Tuning an antibody against a MazG-like protein

The target is an NTP pyrophosphohydrolase MazG-like domain-containing protein from Bacillales: MNLGHFQQYVQEFCKEKGFEDVTDEQRYLYLMSEVGEVSDALLKLQFAGEDKKTDIRDNLGHELFDVIWNAVEIANRHDIDLTKSFEEKMKINHGREW

The starting binder is an antibody Fv with heavy and light variable domains: VH: QVQLVQSGAEVKKPGSSVKVSCKASGDTLSNRQTSWVRQAPGQGLEWMGGIIPFADYANYAPKFQDTVTITADKSTNTVYMEMRSLRSEDTAVYYCASVRLKAFTYEGLDPWGQGTLVTVSS VL: QSALTQPASVSGSPGQSITISCTGTSSDIGKYDFVSWYQQHPGKAPKLMIFDVSNRPSGVSNRFSGSKSGNTASLTISGLQVEDEADYYCSSYNPSNFSVVFGGGTKLTVL

Folding the sequences together gives this model.
């Protein structure tokens, strides 16, 4: 699955599930909540005993995916082609000193 | 595991105000929607409103819009519900309950607080 | 805005299956799959039994199942037990305004 196919999948999912009525403000709140869950998982991982770390990492993976999905939905509602944006950003980054 | 503990029962006179607290332990309320739900004696559950603390974003059912204020104190992991201009029909058990704010699923209200009885009588 | 419609009461015998209905509109139950079911014993806070129409939280018996067709959601309890006697509420969440609405509740009696 490439980024363009993922954008299409998210768009179709949102139509099927009735999420087109969600406003930009509400989508922002959903996105920020998912970012908060990533931060919480990272903090828990830092202090967890080894017996808990596998479950915490699995959860972190799911929360990261939810962040990505929300970002893709934002791109879709604003007609942003993320493949194009990625290519343009990679050109900019290659021109920078690291 | 989040646990919600509410403030104790209150007896109020008509026209006064009440402020009920809902304190979480075990996890933060910051990324959760915390709702207030009331239940009058012998009656069903009625959603009053909720708050998303990280954004200080509160919303209310239309019936409660003018008399209820929901606030959060992130430093104490506590959500508050204040109801003004109390009437005898506001006698009820008031519950807080929370749910993670997720974009594409609604995991349901879990956990619930133990409930706070507010009695409004002269 | 409008409450979801549930029957006031249902009854069954131990070991039977019963179904509780929850009827809304094309603007709530018929639009979103964010239907929850709650069990409430007398004097206790509600307990989440089902979310997203048919999902069980960890620790909830597989005797509880949920479904939806059109504007009506259903909770089915199989292998009915005496401790299942309680009030049951459905609920619908609206993701476009973060609002929640409950049904009027159903008293389940186990005879």
């Amino acid at each position: 699955m490439n980024l363009g196919h993922f954008q299409q999948y998210v768009q179709e999912f949102c139509k099927e599930k009735g999420f087109e009525d969600v406003t930009d403000e509400q989508r922002y709140l959903y996105l920020m909540s998912e970012v908060g869950e990533v931060s919480d998982a990272l903090l828990k991982l830092q202090f967890a005993g080894e017996d808990k770390k596998t479950d915490i990492r699995d959860n972190l993976g799911h929360e990261l995916f939810d962040v990505i999905w929300n970002a893709v939905e934002i791109a879709n509602r604003h007609d942003i082609d993320l493949t194009k944006s990625f290519e343009e950003k990679m050109k900019i980054n290659h021109g920078r000193e690291w | 595991q989040v646990q919600l503990v509410q403030s104790g029962a209150e007896v109020k006179k008509p026209g006064s105000s009440v402020k009920v607290s809902c304190k979480a332990s075990g996890d933060t309320l910051s990324n959760r929607q915390t709702s207030w739900v009331r239940q009058a004696p012998g009656q069903g559950l009625e959603w009053m409103g909720g708050i998303i603390p990280f954004a200080d974003y509160a919303n209310y059912a239309p019936k409660f819009q003018d008399t209820v204020t929901i606030t959060a104190d992130k430093s104490t992991n506590t959500v508050y519900m204040e109801m003004r201009s109390l009437r005898s029909e506001d006698t009820a058990v008031y519950y807080c309950a929370s749910v993670r704010l997720k974009a594409f699923t609604y995991e349901g209200l879990d956990p619930w607080g133990q409930g706070t009885l507010v009695t409004v009588s002269s | 805005q409008s409450a979801l419609t549930q029957p006031a009461s249902v009854s069954g015998s131990p070991g039977q299956s019963i179904t509780i209905s929850c009827t809304g509109t094309s603007s709530d139950i018929g639009k979103y799959d964010f239907v929850s079911w709650y069990q409430q014993h007398p004097g206790k806070a509600p307990k989440l039994m089902i979310f997203d129409v048919s999902n069980r939280p960890s620790g909830v018996s597989n005797r509880f199942s949920g479904s939806k067709s059109g504007n009506t959601a259903s909770l089915t309890i199989s292998g009915l037990q005496v401790e299942d006697e309680a009030d049951y509420y459905c609920s619908s969440y609206n993701p476009s305004n973060f609002s929640v609405v409950f049904g009027g509740g159903t008293k389940l009696t186990v005879l």

The site is mostly helical. It combines a nonpolar stretch around target L29 and Y30, the aromatic residues F13, F19 and W69, and an acidic patch of E34, E37, E63 and D66. Antibody residues are always marked heavy or light, and numbering runs sequentially along each chain. Every structure, contact and outcome here comes from computational prediction, with nothing measured. The starting antibody serves as the current lead until a mutant beats it.

Problem: What does heavy L101A + light F34R do?

Solution: Computed binding goes down sharply. Heavy L101 rests against target L29, Y30 and S33, and light F34 against target F19. The mutant has no reliable pose, but shrinking one nonpolar side chain and charging the other plausibly costs packing.

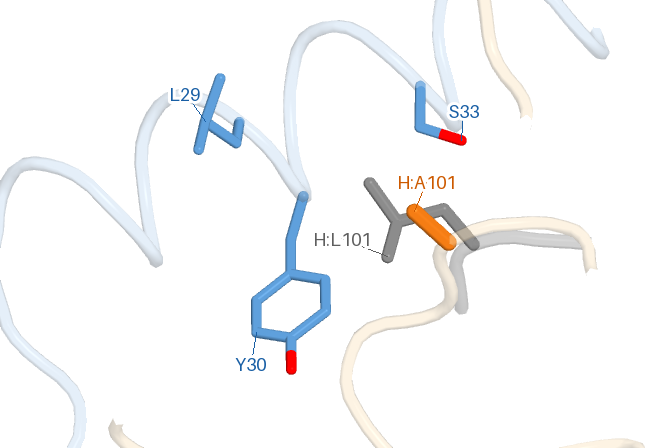
Heavy L101A, with the old side chain gray, the new one orange and target L29, Y30 and S33 blue. Throughout, dashed lines are the polar contacts of just the one model drawn; some don't hold up in repeat predictions, and the text doesn't count them.

Problem: How do the larger side chains of heavy L101Y + light F98W fare?

Solution: They are expected to hurt. Heavy L101 and light F98 both lie against target L29 and Y30, so enlarging them may crowd a shared surface. The new contacts are too uncertain to confirm this.

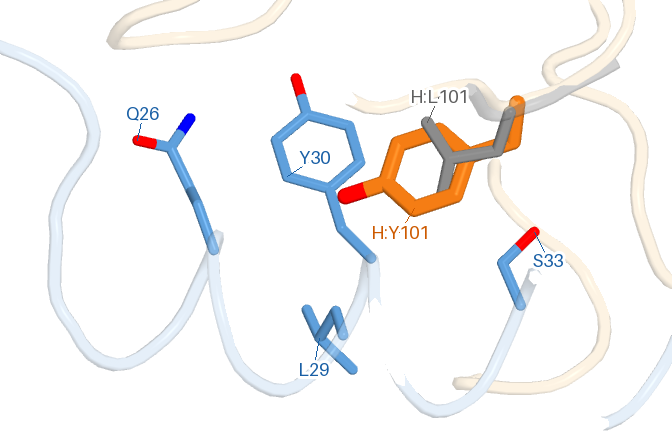
Heavy L101Y beside target Q26, L29, Y30 and S33.

Problem: What follows from heavy K102Y + light F34L?

Solution: The pair is predicted to destabilize the complex greatly. Heavy K102 forms salt bridges with target E34, E63 and D66, which neutral tyrosine cannot replace, and light F34L removes the ring that meets target F19. Either loss could matter, and the mutant cannot be placed with confidence.

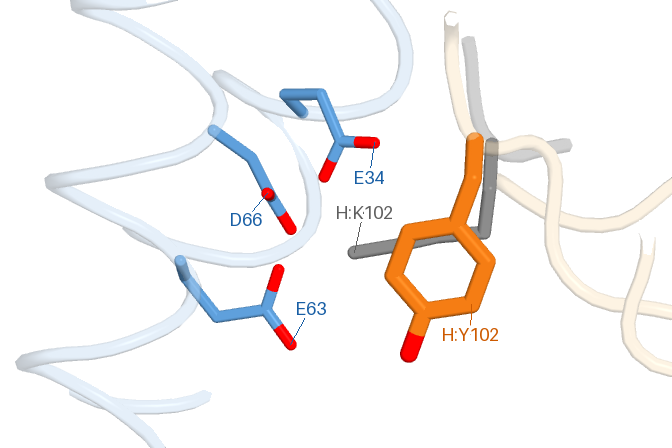
Heavy K102Y with target E34, E63 and D66.

Problem: What happens with heavy L101F + heavy A103I?

Solution: This mutant comes out far behind in the prediction. Both original residues touch target Y30, and both replacements are bulkier. Lack of room is a reasonable guess, though no dependable structure emerges to test it.

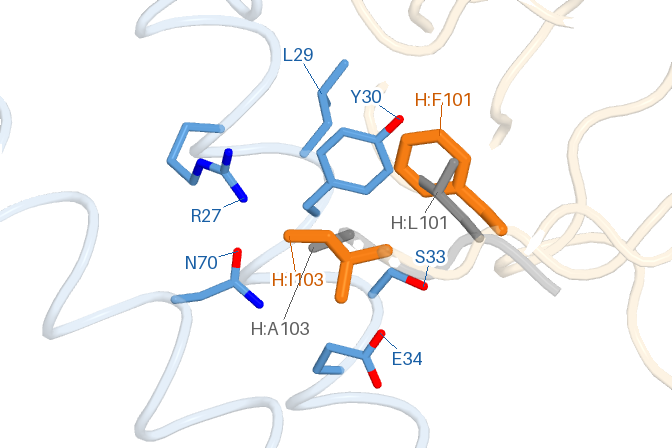
Heavy L101F + heavy A103I among target R27, L29, Y30, S33, E34 and N70.

Problem: Does light F34W + light F98I help or hurt?

Solution: It is expected to hurt badly. The ring against target F19 grows, while the ring against target Q26, L29 and Y30 becomes a branched chain. The resulting pose is uncertain, but staying hydrophobic seems insufficient for this pair.

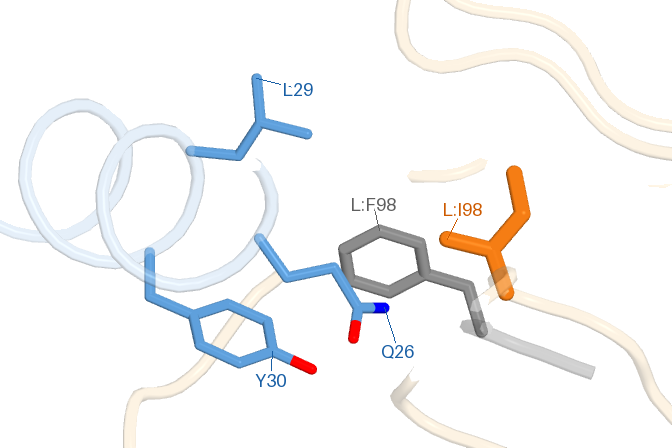
Light F98I next to target Q26, L29 and Y30.

Problem: How does heavy A103S + light N97T compare?

Solution: Computed binding goes up, and this mutant becomes the current lead. Where alanine simply touches target Y30, heavy S103 hydrogen bonds to target E34 and N70, and its backbone also bonds to E34. Light 97 only grazes target Q26 before and after. Elsewhere, heavy N31 loses its backbone bond to target S33, and heavy F104 loses contact with target F19. A small hydroxyl finding polar partners is the likelier source of the gain, although neither change is tested alone.

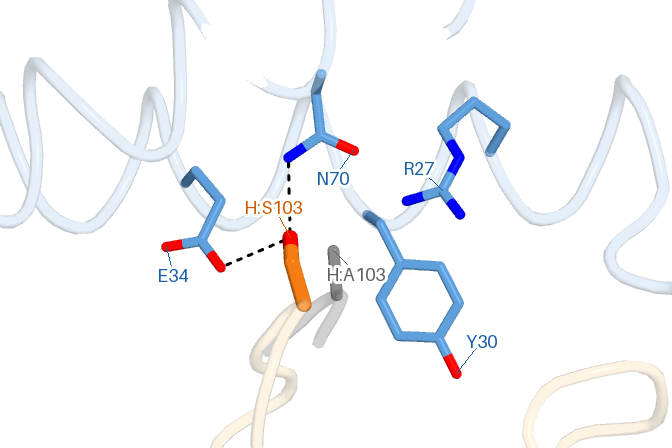
Heavy A103S with target R27, Y30, E34 and N70.

Problem: What is the effect of heavy R100K + light Y32W?

Solution: It comes out behind in the prediction. Lysine keeps the arginine's salt bridge to target E37 and packs against it. Tryptophan settles onto target G18 and F19, in a region tyrosine only skims. These apparently favorable contacts do not explain the decline.

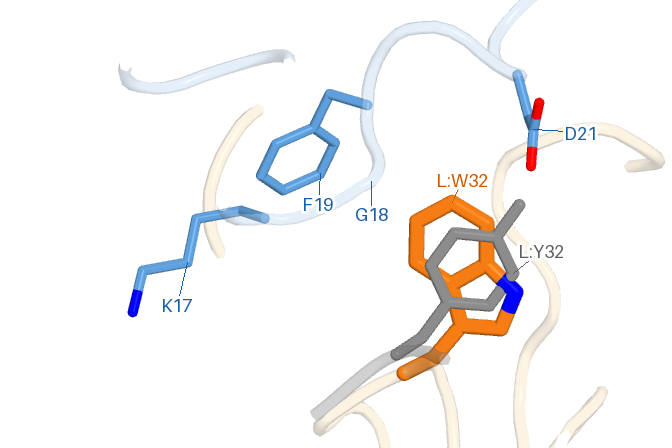
Light Y32W near target K17, G18, F19 and D21.

Problem: Where does heavy F54L + heavy F104K land?

Solution: Computed binding drops steeply. Heavy F54 covers target L29, M32 and S33, while heavy F104 nestles among target F13, F65, D66 and W69. No trustworthy pose results, but burying lysine among aromatic rings could be costly even with an acid nearby.

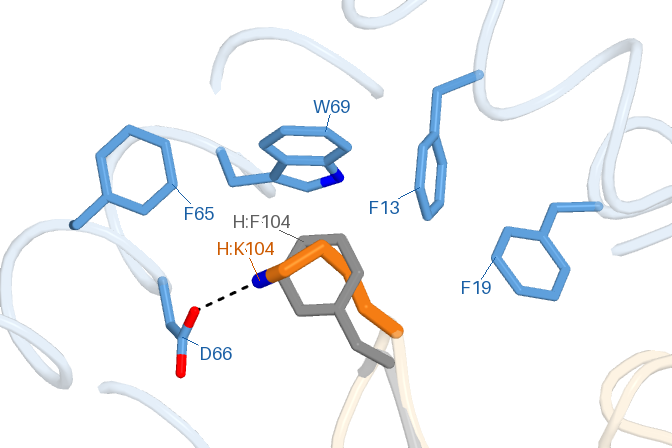
Heavy F104K among target F13, F19, F65, D66 and W69.

Problem: What about heavy N31L + heavy F104Y?

Solution: The changes are predicted to destabilize the complex. Heavy 31 goes from glancing contact to a backbone bond with target S33 and packing on G36. Tyrosine keeps the phenylalanine's neighbors, adds target F19 and hydrogen bonds to D66. However, heavy Y57 leaves target E25 and heavy R100 loses its salt bridge to target E37, which may outweigh the local gains.

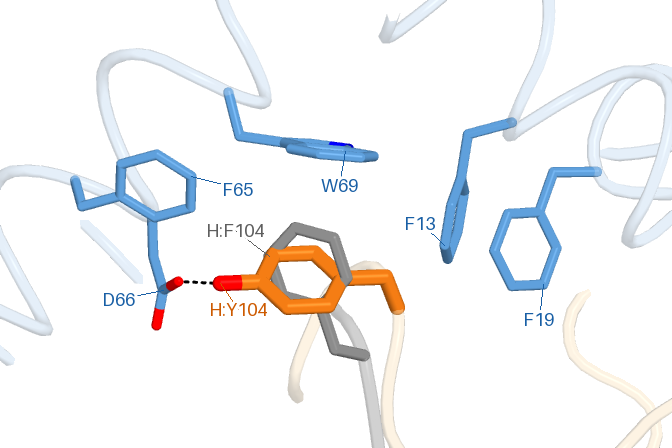
Heavy F104Y with target F13, F19, F65, D66 and W69.

Problem: How does the complex respond to heavy L101R + light S96Q?

Solution: The pair is expected to hurt a great deal. Arginine brings charge to the leucine's place on target L29 and Y30, and glutamine lengthens a small residue beside target D21 and V22. Either could fit poorly, but the new arrangement is unresolved.

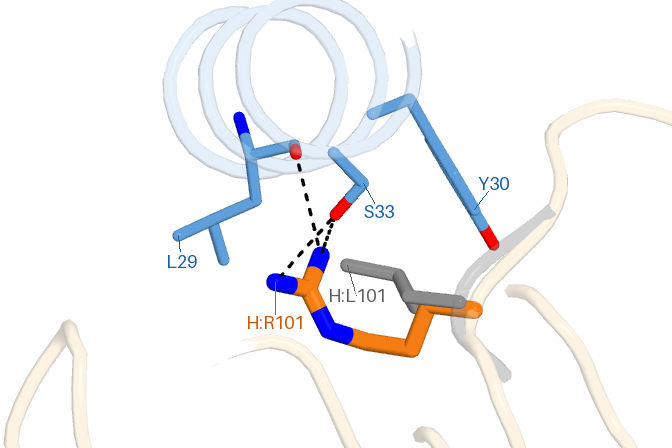
Heavy L101R beside target L29, Y30 and S33.

Problem: What comes of heavy F104N + light Y32A?

Solution: It falls far behind in the prediction. Asparagine still meets target F13 and W69, trading packing on F65 and D66 for a hydrogen bond to D66. Light 32 remains peripheral. Some contacts form elsewhere, while heavy Y57 loses target E25. A polar amide may be a poor match for the aromatic pocket.

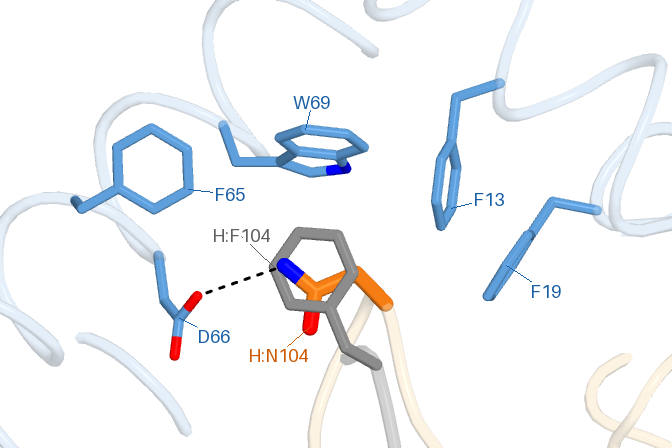
Heavy F104N among target F13, F19, F65, D66 and W69.

Problem: Which way does heavy Y57N + light K31D move things?

Solution: Computed binding goes down a long way. Heavy Y57 lies on target E25 and L29, and light K31 forms a salt bridge with target D21. The mutant's pose is unclear, but losing the ring and setting acid against acid are both plausible penalties.

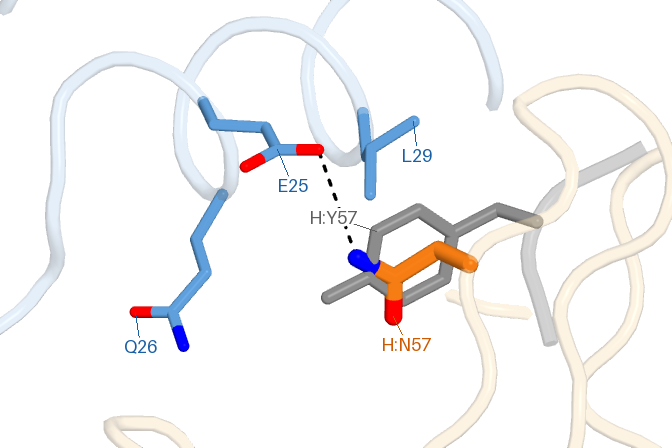
Heavy Y57N near target E25, Q26 and L29.

Problem: What does heavy T28H + heavy S30R bring?

Solution: It is expected to help, and both changes join the current lead. Neither original residue contacts the target steadily, nor does the histidine. Arginine just brushes target D40. Added positive charge may suit this acidic surface, but the contacts offer little explanation.

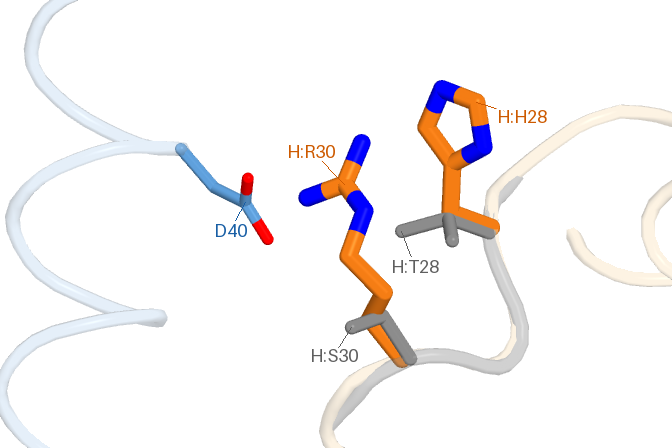
Heavy T28H + heavy S30R with target D40.

Problem: How does heavy K102L + light F98Q perform?

Solution: Computed binding goes down. Leucine touches target E37 but gives up the lysine's salt bridges to E34, E63 and D66. Glutamine stays against target Q26 and hydrogen bonds to Y30, without the ring's packing on L29 and Y30. The new contacts probably repay only part of the loss.

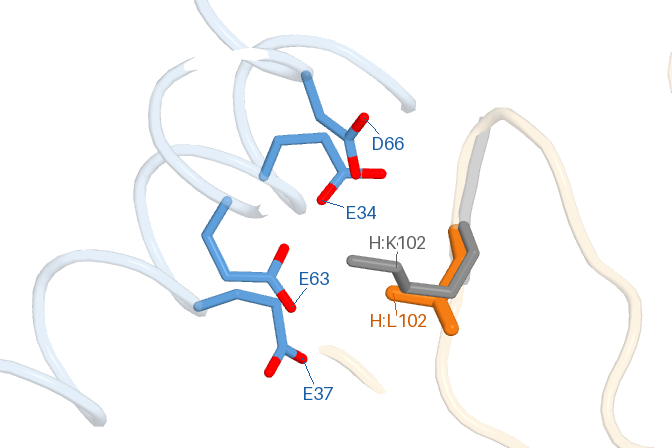
Heavy K102L beside target E34, E37, E63 and D66.

Problem: What results from light S96D + light F98Y?

Solution: The pair is predicted to destabilize the complex strongly. Aspartate gains hydrogen bonds with target V22 and Q26 but puts negative charge beside D21. Tyrosine keeps the phenylalanine's contacts. Heavy F104 gains neighbors, while heavy Y57 and heavy L101 both lose target L29. Charge repulsion may be shifting the interface, though the tyrosine could also contribute.

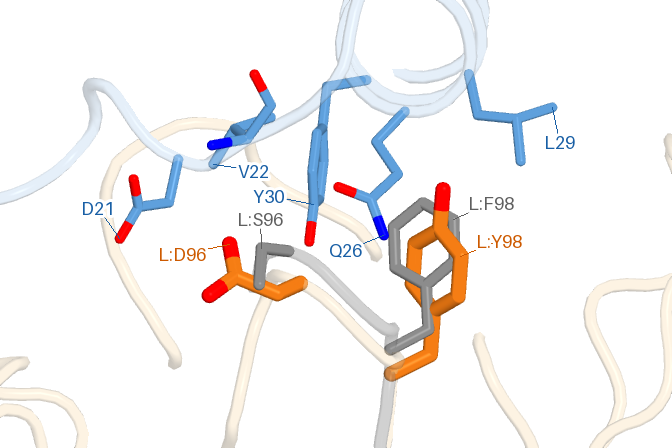
Light S96D + light F98Y with target D21, V22, Q26, L29 and Y30.

Problem: Where does heavy Q33L + light S96A stand?

Solution: It comes out about level in the prediction, so the current lead stays. Heavy 33 has no steady target contact in either form. Alanine keeps the serine's contact with target D21 and adds V22 and a backbone bond to Q26, while heavy H28 reaches target D40. These additions bring no clear benefit.

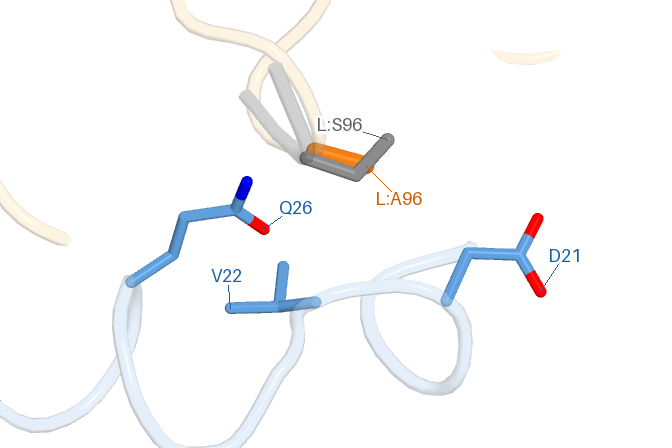
Light S96A near target D21, V22 and Q26.

Problem: And heavy P53M + light S96A?

Solution: This pairing comes out ahead in the prediction and becomes the current lead. Alanine again touches target D21 and bonds through its backbone to Q26. Heavy 53 makes no lasting contact before or after, yet heavy N31 gains hydrogen bonds with target S33 and G36. Since the previous mutant shares the alanine, replacing proline may be what matters, perhaps by letting nearby loops resettle.

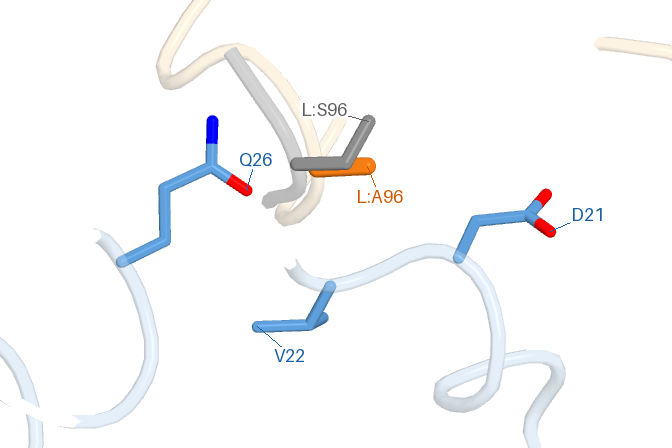
Light S96A beside target D21, V22 and Q26.

Problem: What happens with heavy I52L + heavy F104L?

Solution: The changes are predicted to stabilize the complex, and both are kept. Heavy L52 packs against target L29, which isoleucine scarcely reaches. Heavy L104 holds target F13 and W69 but releases F65 and D66. Heavy N31 gains a hydrogen bond to target D40, and heavy L101 loses target L29. The pocket seems to accept a smaller nonpolar residue, though the credit cannot be divided.

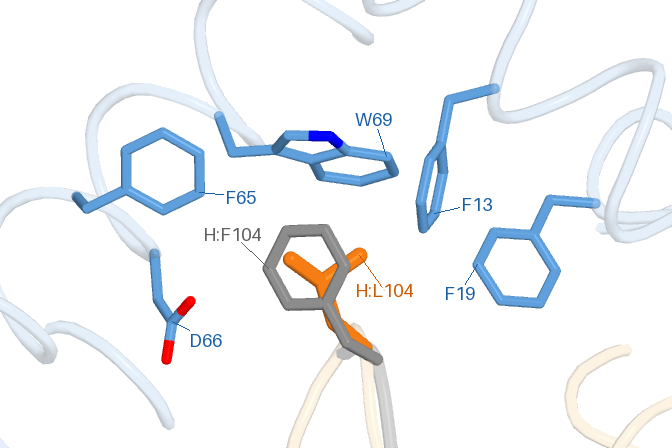
Heavy F104L among target F13, F19, F65, D66 and W69.

This last mutant is the best overall and finishes far ahead of the start in the prediction, with a confidently modelled interface. It carries heavy T28H + S30R + I52L + P53M + A103S + F104L and light S96A + N97T.

Its sequence is: VH: QVQLVQSGAEVKKPGSSVKVSCKASGDHLRNRQTSWVRQAPGQGLEWMGGILMFADYANYAPKFQDTVTITADKSTNTVYMEMRSLRSEDTAVYYCASVRLKSLTYEGLDPWGQGTLVTVSS VL: QSALTQPASVSGSPGQSITISCTGTSSDIGKYDFVSWYQQHPGKAPKLMIFDVSNRPSGVSNRFSGSKSGNTASLTISGLQVEDEADYYCSSYNPATFSVVFGGGTKLTVL

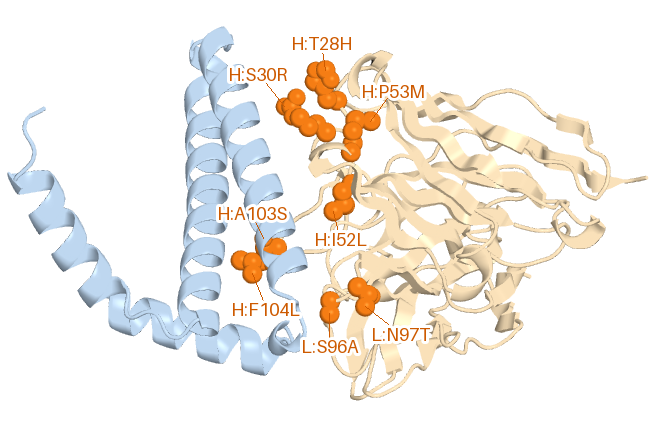
The final complex, with the target pale blue, the binder pale orange and side chains that differ from the start as orange spheres.

Because changes come in pairs, the lessons for single positions are inferences. At the target's acidic patch, the predictions favor positive side chains, arginine at heavy 100 and lysine at heavy 102, alongside a small hydrogen bonding serine at heavy 103. For the pocket at target F13 and W69, they favor nonpolar leucine or phenylalanine at heavy 104.

Along target L29 to S33, the preferred cover is leucine at heavy 52 and 101, with rings at heavy F54, heavy Y57 and light F98. Light F34 and light P95 rest on target F19, light K31 and light D33 pair with target D21 and K17 respectively, and light 96 is best kept small and neutral.

The predictions argue against acids near target D21, polar side chains at heavy 104 and removing the charge at heavy 102. Every mutant that replaces heavy L101, light F34 or light F98 also falls behind. Extra contacts alone do not guarantee better computed binding, so each change is best judged by what happens across the whole interface.